Scientist: How does a nanobody grip a site made mostly of loops, where lysines and arginines lie among aromatic rings? That is the problem posed by the MmcQ protein from Enterobacterales.

The target sequence is: MNRQQLFEHISQTYQIEPDYPWKKHSEYAVLRHPRHRKWFALVFPLESHKLGLDAGPVVQVMNIKTHPELTGSLRQQHGVYPAYHMNKEHWISLTLENGLPDSEIIALLDDSFSLTF

The starting binder is: QVQLVESGGGLVQPGGSLRLSCAASGFTVKDAAMNWYRQVPGQGLEWVTSIRYNGRITYADSVKGRFTVSRDNPKSTVSLQMNSLKPEDTGVYYCMAEIDSSPFVEHWGQGTQVTVSS

Colleague: It has to accommodate charged groups, exposed backbone and nonpolar surfaces together. The structures and binding effects here are predictions, not measurements, and may be mistaken. Numbering runs sequentially along each chain, without an antibody scheme.

At the start, binder Asp31, Arg52 and Glu98 form salt bridges with target Lys23, Asp19 and Arg32, respectively. The binder's CDR3 also lies along the target loop from Pro21 to His25.

Scientist: Might the Asp100Glu candidate, altered in CDR3, bind more poorly?

Colleague: Yes, far poorer binding is expected. Asp100 hydrogen-bonds to the backbone of target Lys23 and Lys24 and makes a backbone hydrogen bond with His25. Glutamate keeps the lysine bonds but loses the one to His25, and binder Ala33 comes off target Pro21. The extra methylene may disturb the fit.

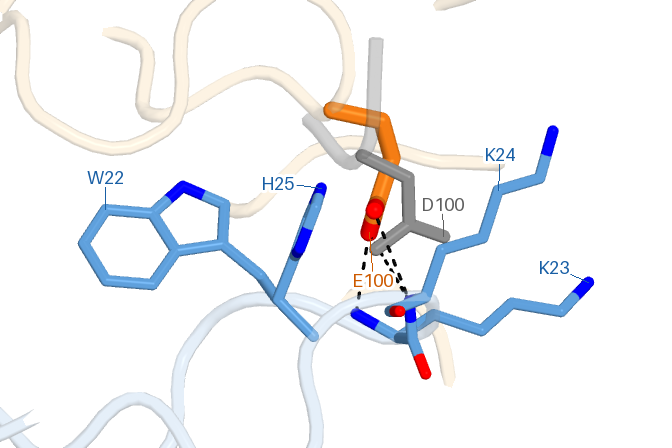
Asp100Glu, with the old side chain gray, the new one orange, and target Trp22, Lys23, Lys24 and His25 blue. Only one of the repeated predictions is pictured each time, with dashes for its possible hydrogen bonds; the text counts only contacts that most of the models share.

Scientist: With Asp100Ser, would the complex be more or less stable?

Colleague: Less stable, by prediction. Serine preserves those hydrogen bonds but no longer rests against target Lys23, while binder Tyr37 loses target Arg37. Removing a negative charge beside lysines probably costs something too.

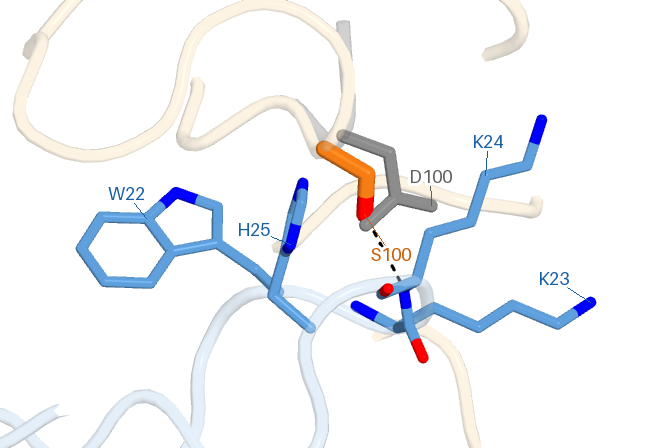
Asp100Ser beside target Trp22, Lys23, Lys24 and His25.

Scientist: Would Tyr53Glu in CDR2 improve the binder?

Colleague: Probably not; it is predicted to be far worse. The tyrosine lies against target Pro21 and Lys23, and the candidate has no reliable binding pose. Presumably a carboxylate cannot replace the ring's broad packing surface, even near a lysine.

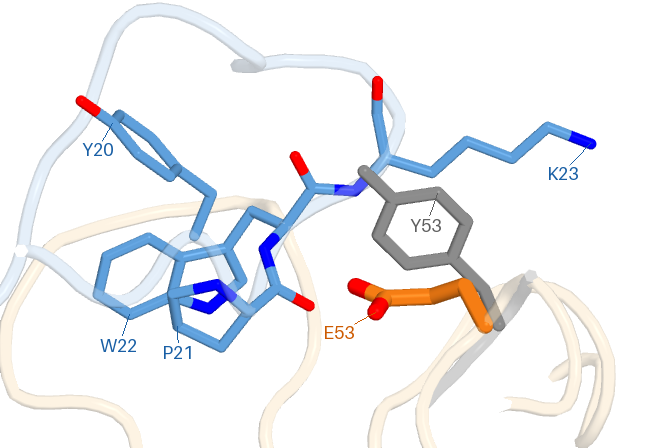
Tyr53Glu overlaid on the earlier pose, with target Tyr20 through Lys23.

Scientist: Is Ala33Arg/Glu98Lys worse at binding than the working design?

Colleague: Yes, much worse in the prediction. Ala33 in CDR1 touches target Pro21, while Glu98 in CDR3 meets target Pro21, Trp22 and Arg32. The new contacts are uncertain. Crowding and charge repulsion are plausible, but neither substitution can be singled out.

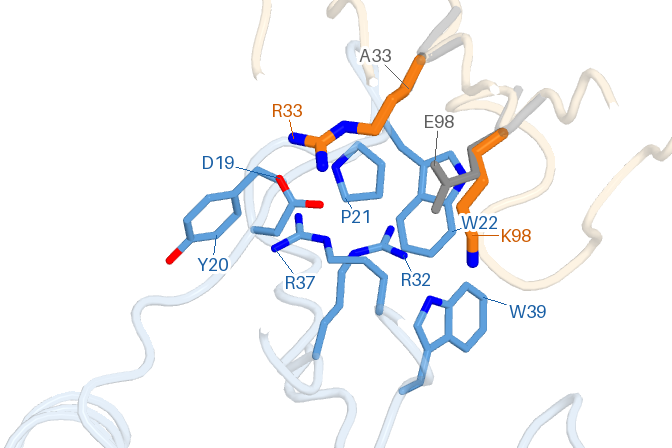
Ala33Arg/Glu98Lys overlaid on the earlier pose, near target Pro21, Trp22 and Arg32.

Scientist: Might Glu98Asn weaken binding?

Colleague: No, predicted binding is similar, and the working design stays. Asparagine still sits against target Pro21 and Trp22 but gives up the salt bridge to Arg32. That suggests the bridge is dispensable, although a new hydrogen bond from binder Glu106 to target Trp39 may compensate.

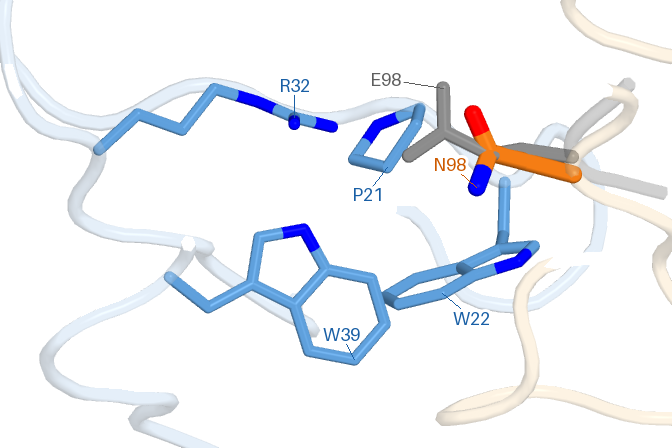
Glu98Asn among target Pro21, Trp22, Arg32 and Trp39.

Scientist: If Val105Ile went into CDR3, would the complex gain or lose stability?

Colleague: It is modelled as about equally stable, so valine stays. Valine only grazes target Trp22 and Trp39, and isoleucine only grazes Trp39, so little changes at the interface.

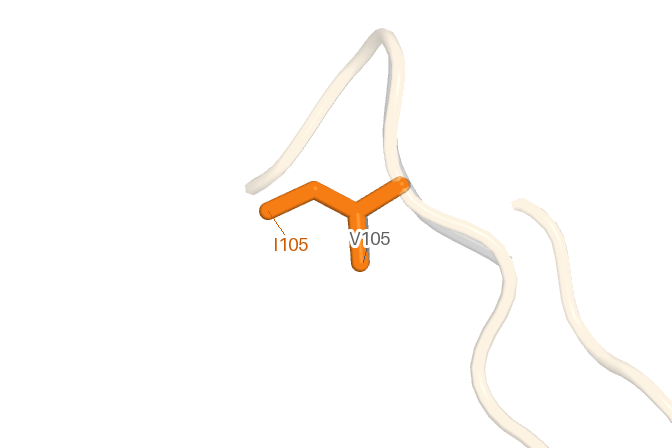
Val105Ile, with no target residue close enough to draw.

Scientist: Would Asp100Lys make a better binder?

Colleague: Probably not; the prediction is far worse. No dependable pose emerges to replace aspartate's hydrogen-bonded arrangement. A long, positive side chain seems poorly suited to a place beside target Lys23 and Lys24.

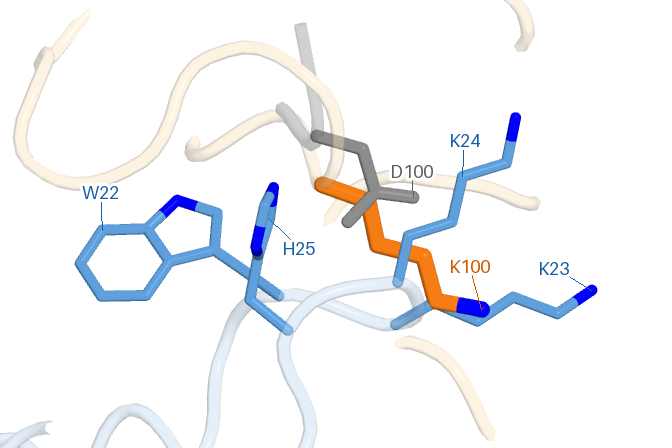
Asp100Lys overlaid on the earlier pose, with target Trp22 through His25.

Scientist: Does Ile99Tyr, also in CDR3, bind less well than the working design?

Colleague: Yes, it is predicted to be worse. Either side chain merely brushes target Trp22, and binder Glu106 gains a hydrogen bond to target Trp39. The contacts don't explain the decline.

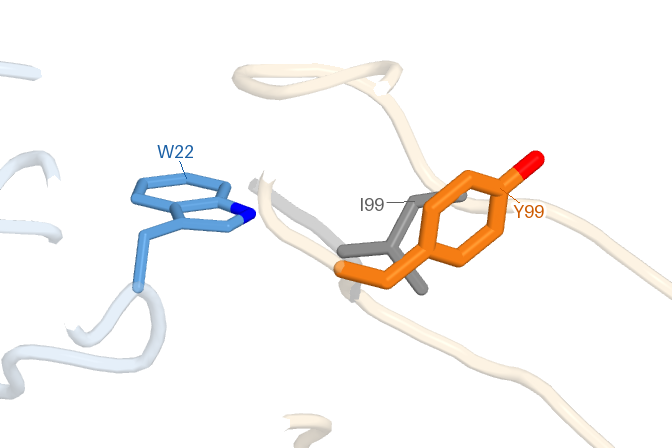
Ile99Tyr near target Trp22.

Scientist: Might Asp31Tyr/Asp100Asn be expected to bind more poorly?

Colleague: Yes, much poorer binding is expected. Asp31 in CDR1 and Asp100 both engage target Lys23, and this candidate neutralizes both. Losing that attraction may be the cause, but the pose is uncertain and the effects cannot be separated.

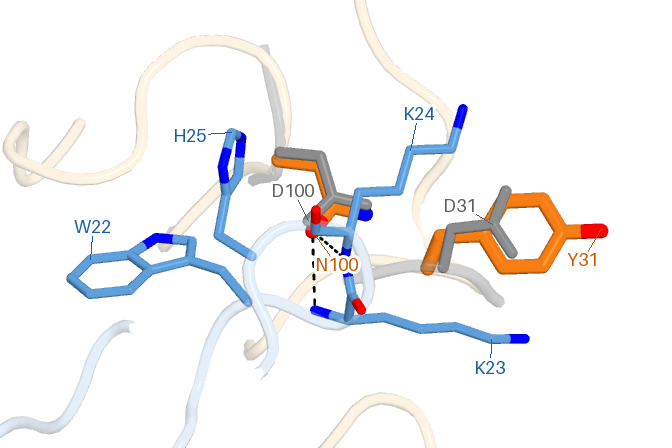
Asp31Tyr/Asp100Asn with target Trp22 through His25.

Scientist: Would Asp31Glu/Asp100Thr leave the complex more or less stable?

Colleague: Far less stable, as computed, with no trustworthy pose. Position 31 keeps its charge but lengthens, while position 100 becomes neutral and branched. Either could upset the aspartates' original fit around target Lys23.

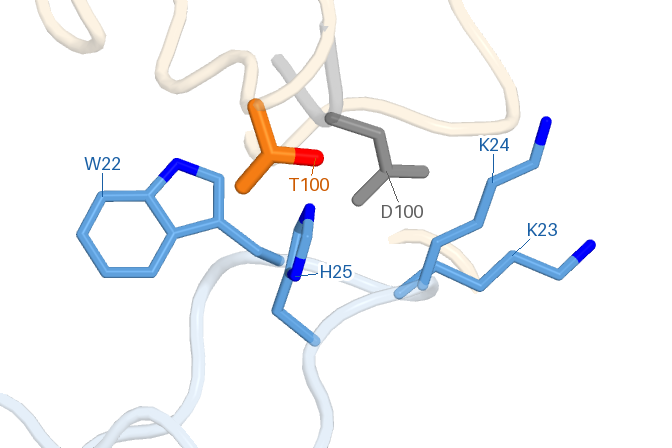
Asp100Thr from this pair, overlaid on the earlier pose beside target Trp22 through His25.

Scientist: Would Glu98Asp/Ile99Leu help?

Colleague: Probably not; it looks far worse in the prediction, and its placement is unresolved. Both substitutions are chemically conservative, but a shorter residue 98 might lose packing against target Pro21 and Trp22, and different branching at 99 might reshape CDR3.

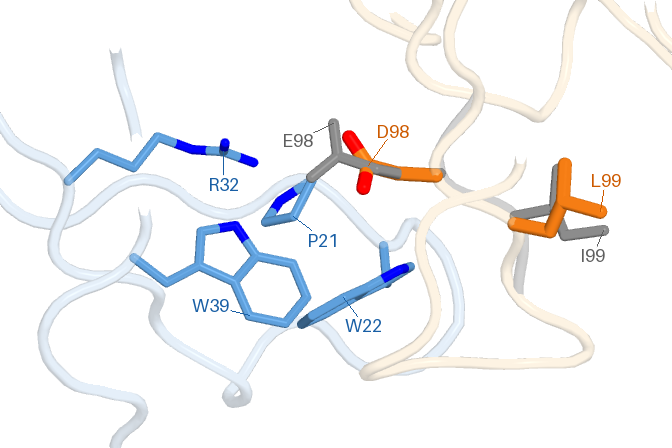
Glu98Asp/Ile99Leu with target Pro21, Trp22, Arg32 and Trp39.

Scientist: Is Asp31Trp/Glu98Asp a poorer binder than the working design?

Colleague: Yes, by a wide predicted margin. It removes the acid paired with target Lys23 and shortens the one paired with Arg32, and no convincing pose results. Both candidates containing Glu98Asp fare badly, but neither isolates it.

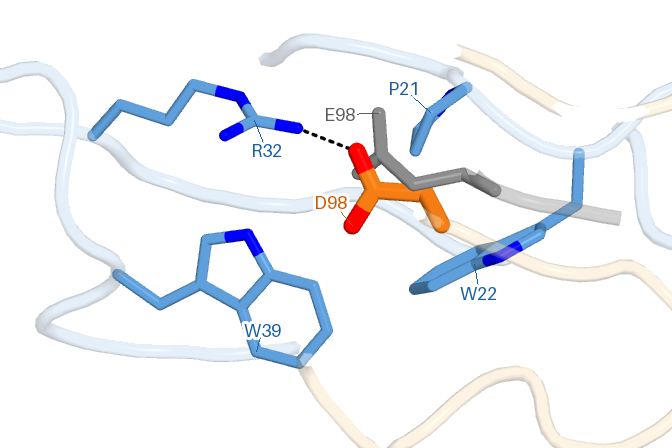
Glu98Asp from this pair, near target Pro21, Trp22, Arg32 and Trp39.

Scientist: Might Phe104Gly in CDR3 weaken binding?

Colleague: No, it is expected to bind better, and it becomes the working design. Phenylalanine presses against target Tyr28, Leu42, Phe44, Tyr84 and His85, whereas glycine hardly reaches the target. Binder Trp47, in the framework, now meets target His36, and binder Glu106 hydrogen-bonds to target Trp39, though binder Tyr53 leaves target Pro21. The contacts alone don't account for the gain. Perhaps the ring fits with strain, or glycine allows a more comfortable backbone turn.

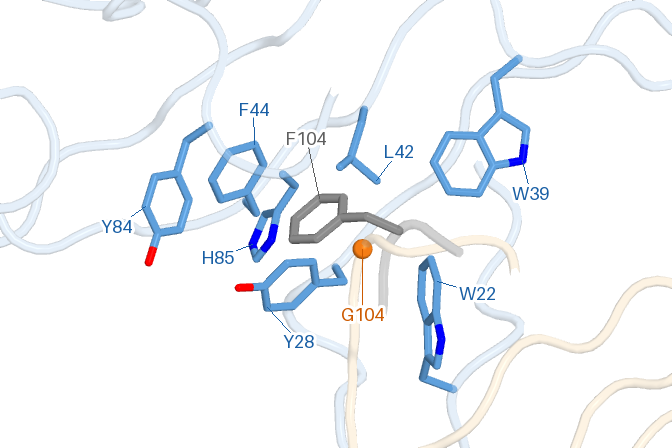
Phe104Gly with target Tyr28, Leu42, Phe44, Tyr84 and His85.

Scientist: If Ala33Ser/Glu98Leu were added, would the complex be more or less stable?

Colleague: More stable, by prediction, and both are carried forward. Alanine now only skims target Pro21, while serine packs there and hydrogen-bonds to its backbone. Leucine gives up the bridge to target Arg32 but adds Trp39 to its Pro21 and Trp22 contacts, which suggests a niche suited to a hydrophobic side chain. Binder Tyr53 also settles onto target Pro21 and Trp22. The credit belongs to the pair.

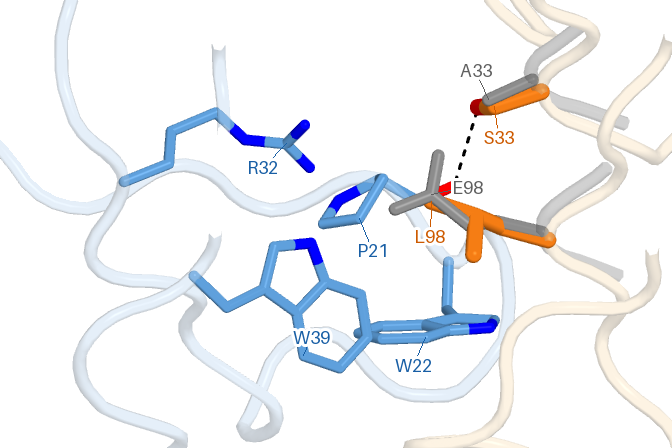
Ala33Ser/Glu98Leu among target Pro21, Trp22, Arg32 and Trp39.

Scientist: Would Arg52Lys in CDR2 make the binder better?

Colleague: Probably not; predicted binding looks unchanged, so arginine stays. Lysine keeps the salt bridge to target Asp19 and avoids the like charge of target Arg37, but loses contact with Pro21. Those effects may cancel.

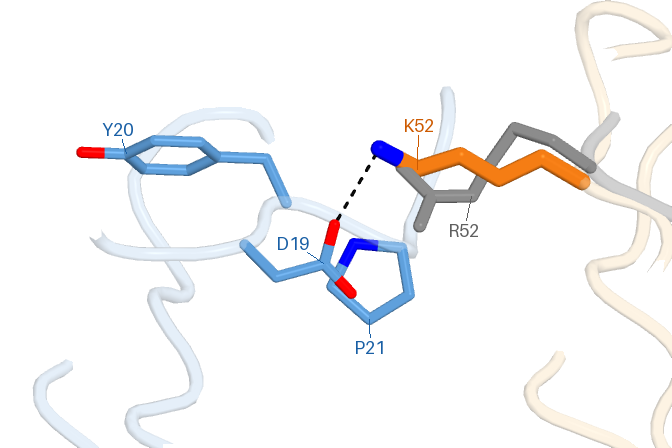
Arg52Lys beside target Asp19, Tyr20 and Pro21.

Scientist: Is Leu98Asp/Gly104Arg worse at binding than the working design?

Colleague: Yes, it is computed to be far worse. Aspartate pairs with target Arg32 but loses leucine's contact with Trp39. Arginine reaches target Tyr28, Leu42 and His85, which glycine scarcely does. Meanwhile, backbone hydrogen bonds from binder Ile99 to target Trp22 and from binder Pro103 to target His85 disappear. The added side-chain contacts may come at the expense of the loop's fit.

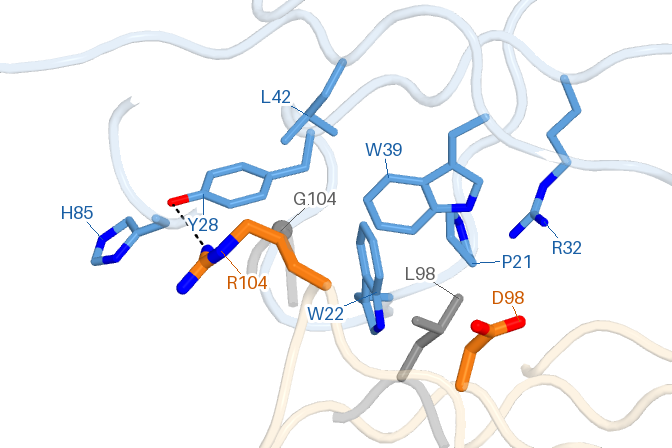
Leu98Asp/Gly104Arg with target Trp22, Tyr28, Arg32, Trp39 and His85.

Scientist: Might the Asp100Trp candidate bind more poorly?

Colleague: Yes, far poorer binding is predicted. Tryptophan still lies against target Lys23 and Lys24, but loses aspartate's hydrogen bonds to their backbone and its packing against His25. Bulk apparently cannot replace those interactions.

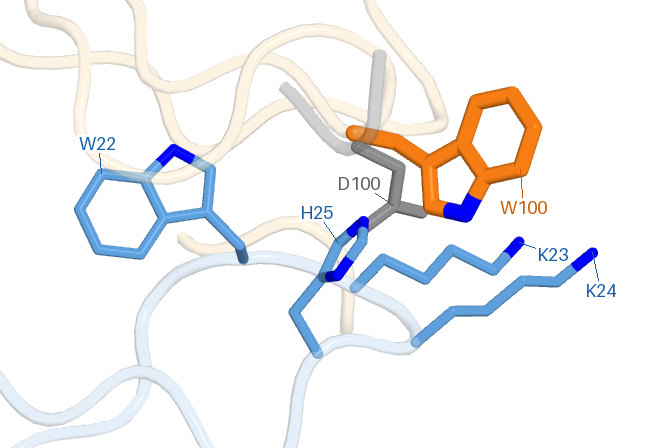
Asp100Trp beside target Trp22 through His25.

Scientist: With Asp31Thr/Asp100Glu, would stability of the complex rise or fall?

Colleague: It is expected to fall. Threonine loses the salt bridge to target Lys23 and finds no lasting contact. Glutamate keeps the bonds to the backbone of target Lys23 and Lys24, but exchanges the backbone hydrogen bond with His25 for another kind. This agrees with Asp100Glu alone faring poorly, though either substitution could contribute.

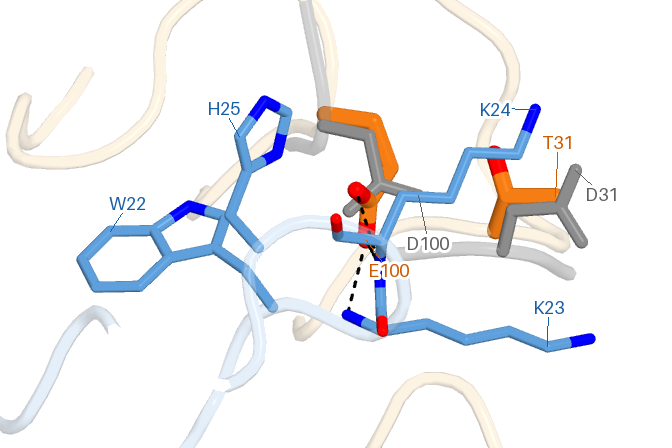
Asp31Thr/Asp100Glu with target Trp22 through His25.

Scientist: Would Glu106Arg in CDR3 improve the binder?

Colleague: Probably, yes; it is predicted to bind better and is kept. Arginine loses glutamate's hydrogen bond to target Trp39 but stays against the ring, and binder Val105 gains contact with target His85. An attraction between the positive side chain and the aromatic ring could contribute, though that is an inference.

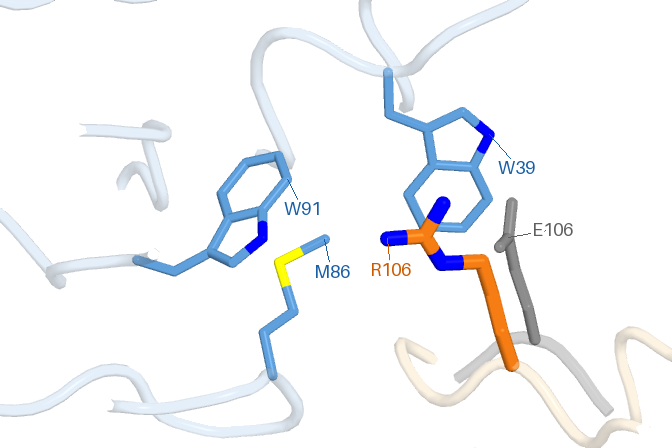
Glu106Arg near target Trp39, Met86 and Trp91.

Scientist: Which design is best overall?

Colleague: The one carrying Ala33Ser/Glu98Leu/Phe104Gly/Glu106Arg. It is predicted to bind far better than the start, with a confidently modelled interface.

Its sequence is: QVQLVESGGGLVQPGGSLRLSCAASGFTVKDASMNWYRQVPGQGLEWVTSIRYNGRITYADSVKGRFTVSRDNPKSTVSLQMNSLKPEDTGVYYCMALIDSSPGVRHWGQGTQVTVSS

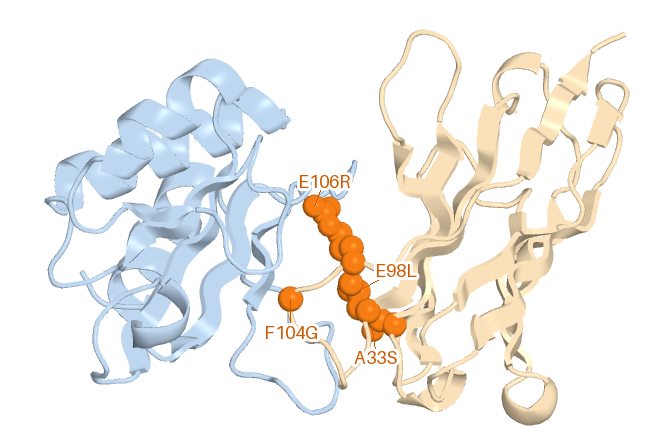
The whole final complex, with the target pale blue, the binder pale orange, and side chains that differ from the start as orange spheres.

Scientist: So what does this target want from a binder?

Colleague: The predictions favor a close fit to the target loop from Pro21 to His25. Binder Asp100 offers a short acid that hydrogen-bonds to that backbone, and every replacement tried fares worse. Binder Tyr53 supplies an aromatic surface, while Asp31 and a positive residue at 52 pair with target Lys23 and Asp19, although Asp31 is never varied alone.

They also favor a small hydrogen-bonding serine at binder position 33 together with a hydrophobic leucine at 98, glycine at 104, and arginine at 106 against target Trp39. They disfavor lengthening, neutralizing or reversing the charge of Asp100, an acid at 53, tyrosine at 99, and the combinations containing aspartate at 98. Bulk at 104 also looks unhelpful. Despite the site's many positive residues, acids appear useful only where their geometry fits, and more contacts need not mean better predicted binding.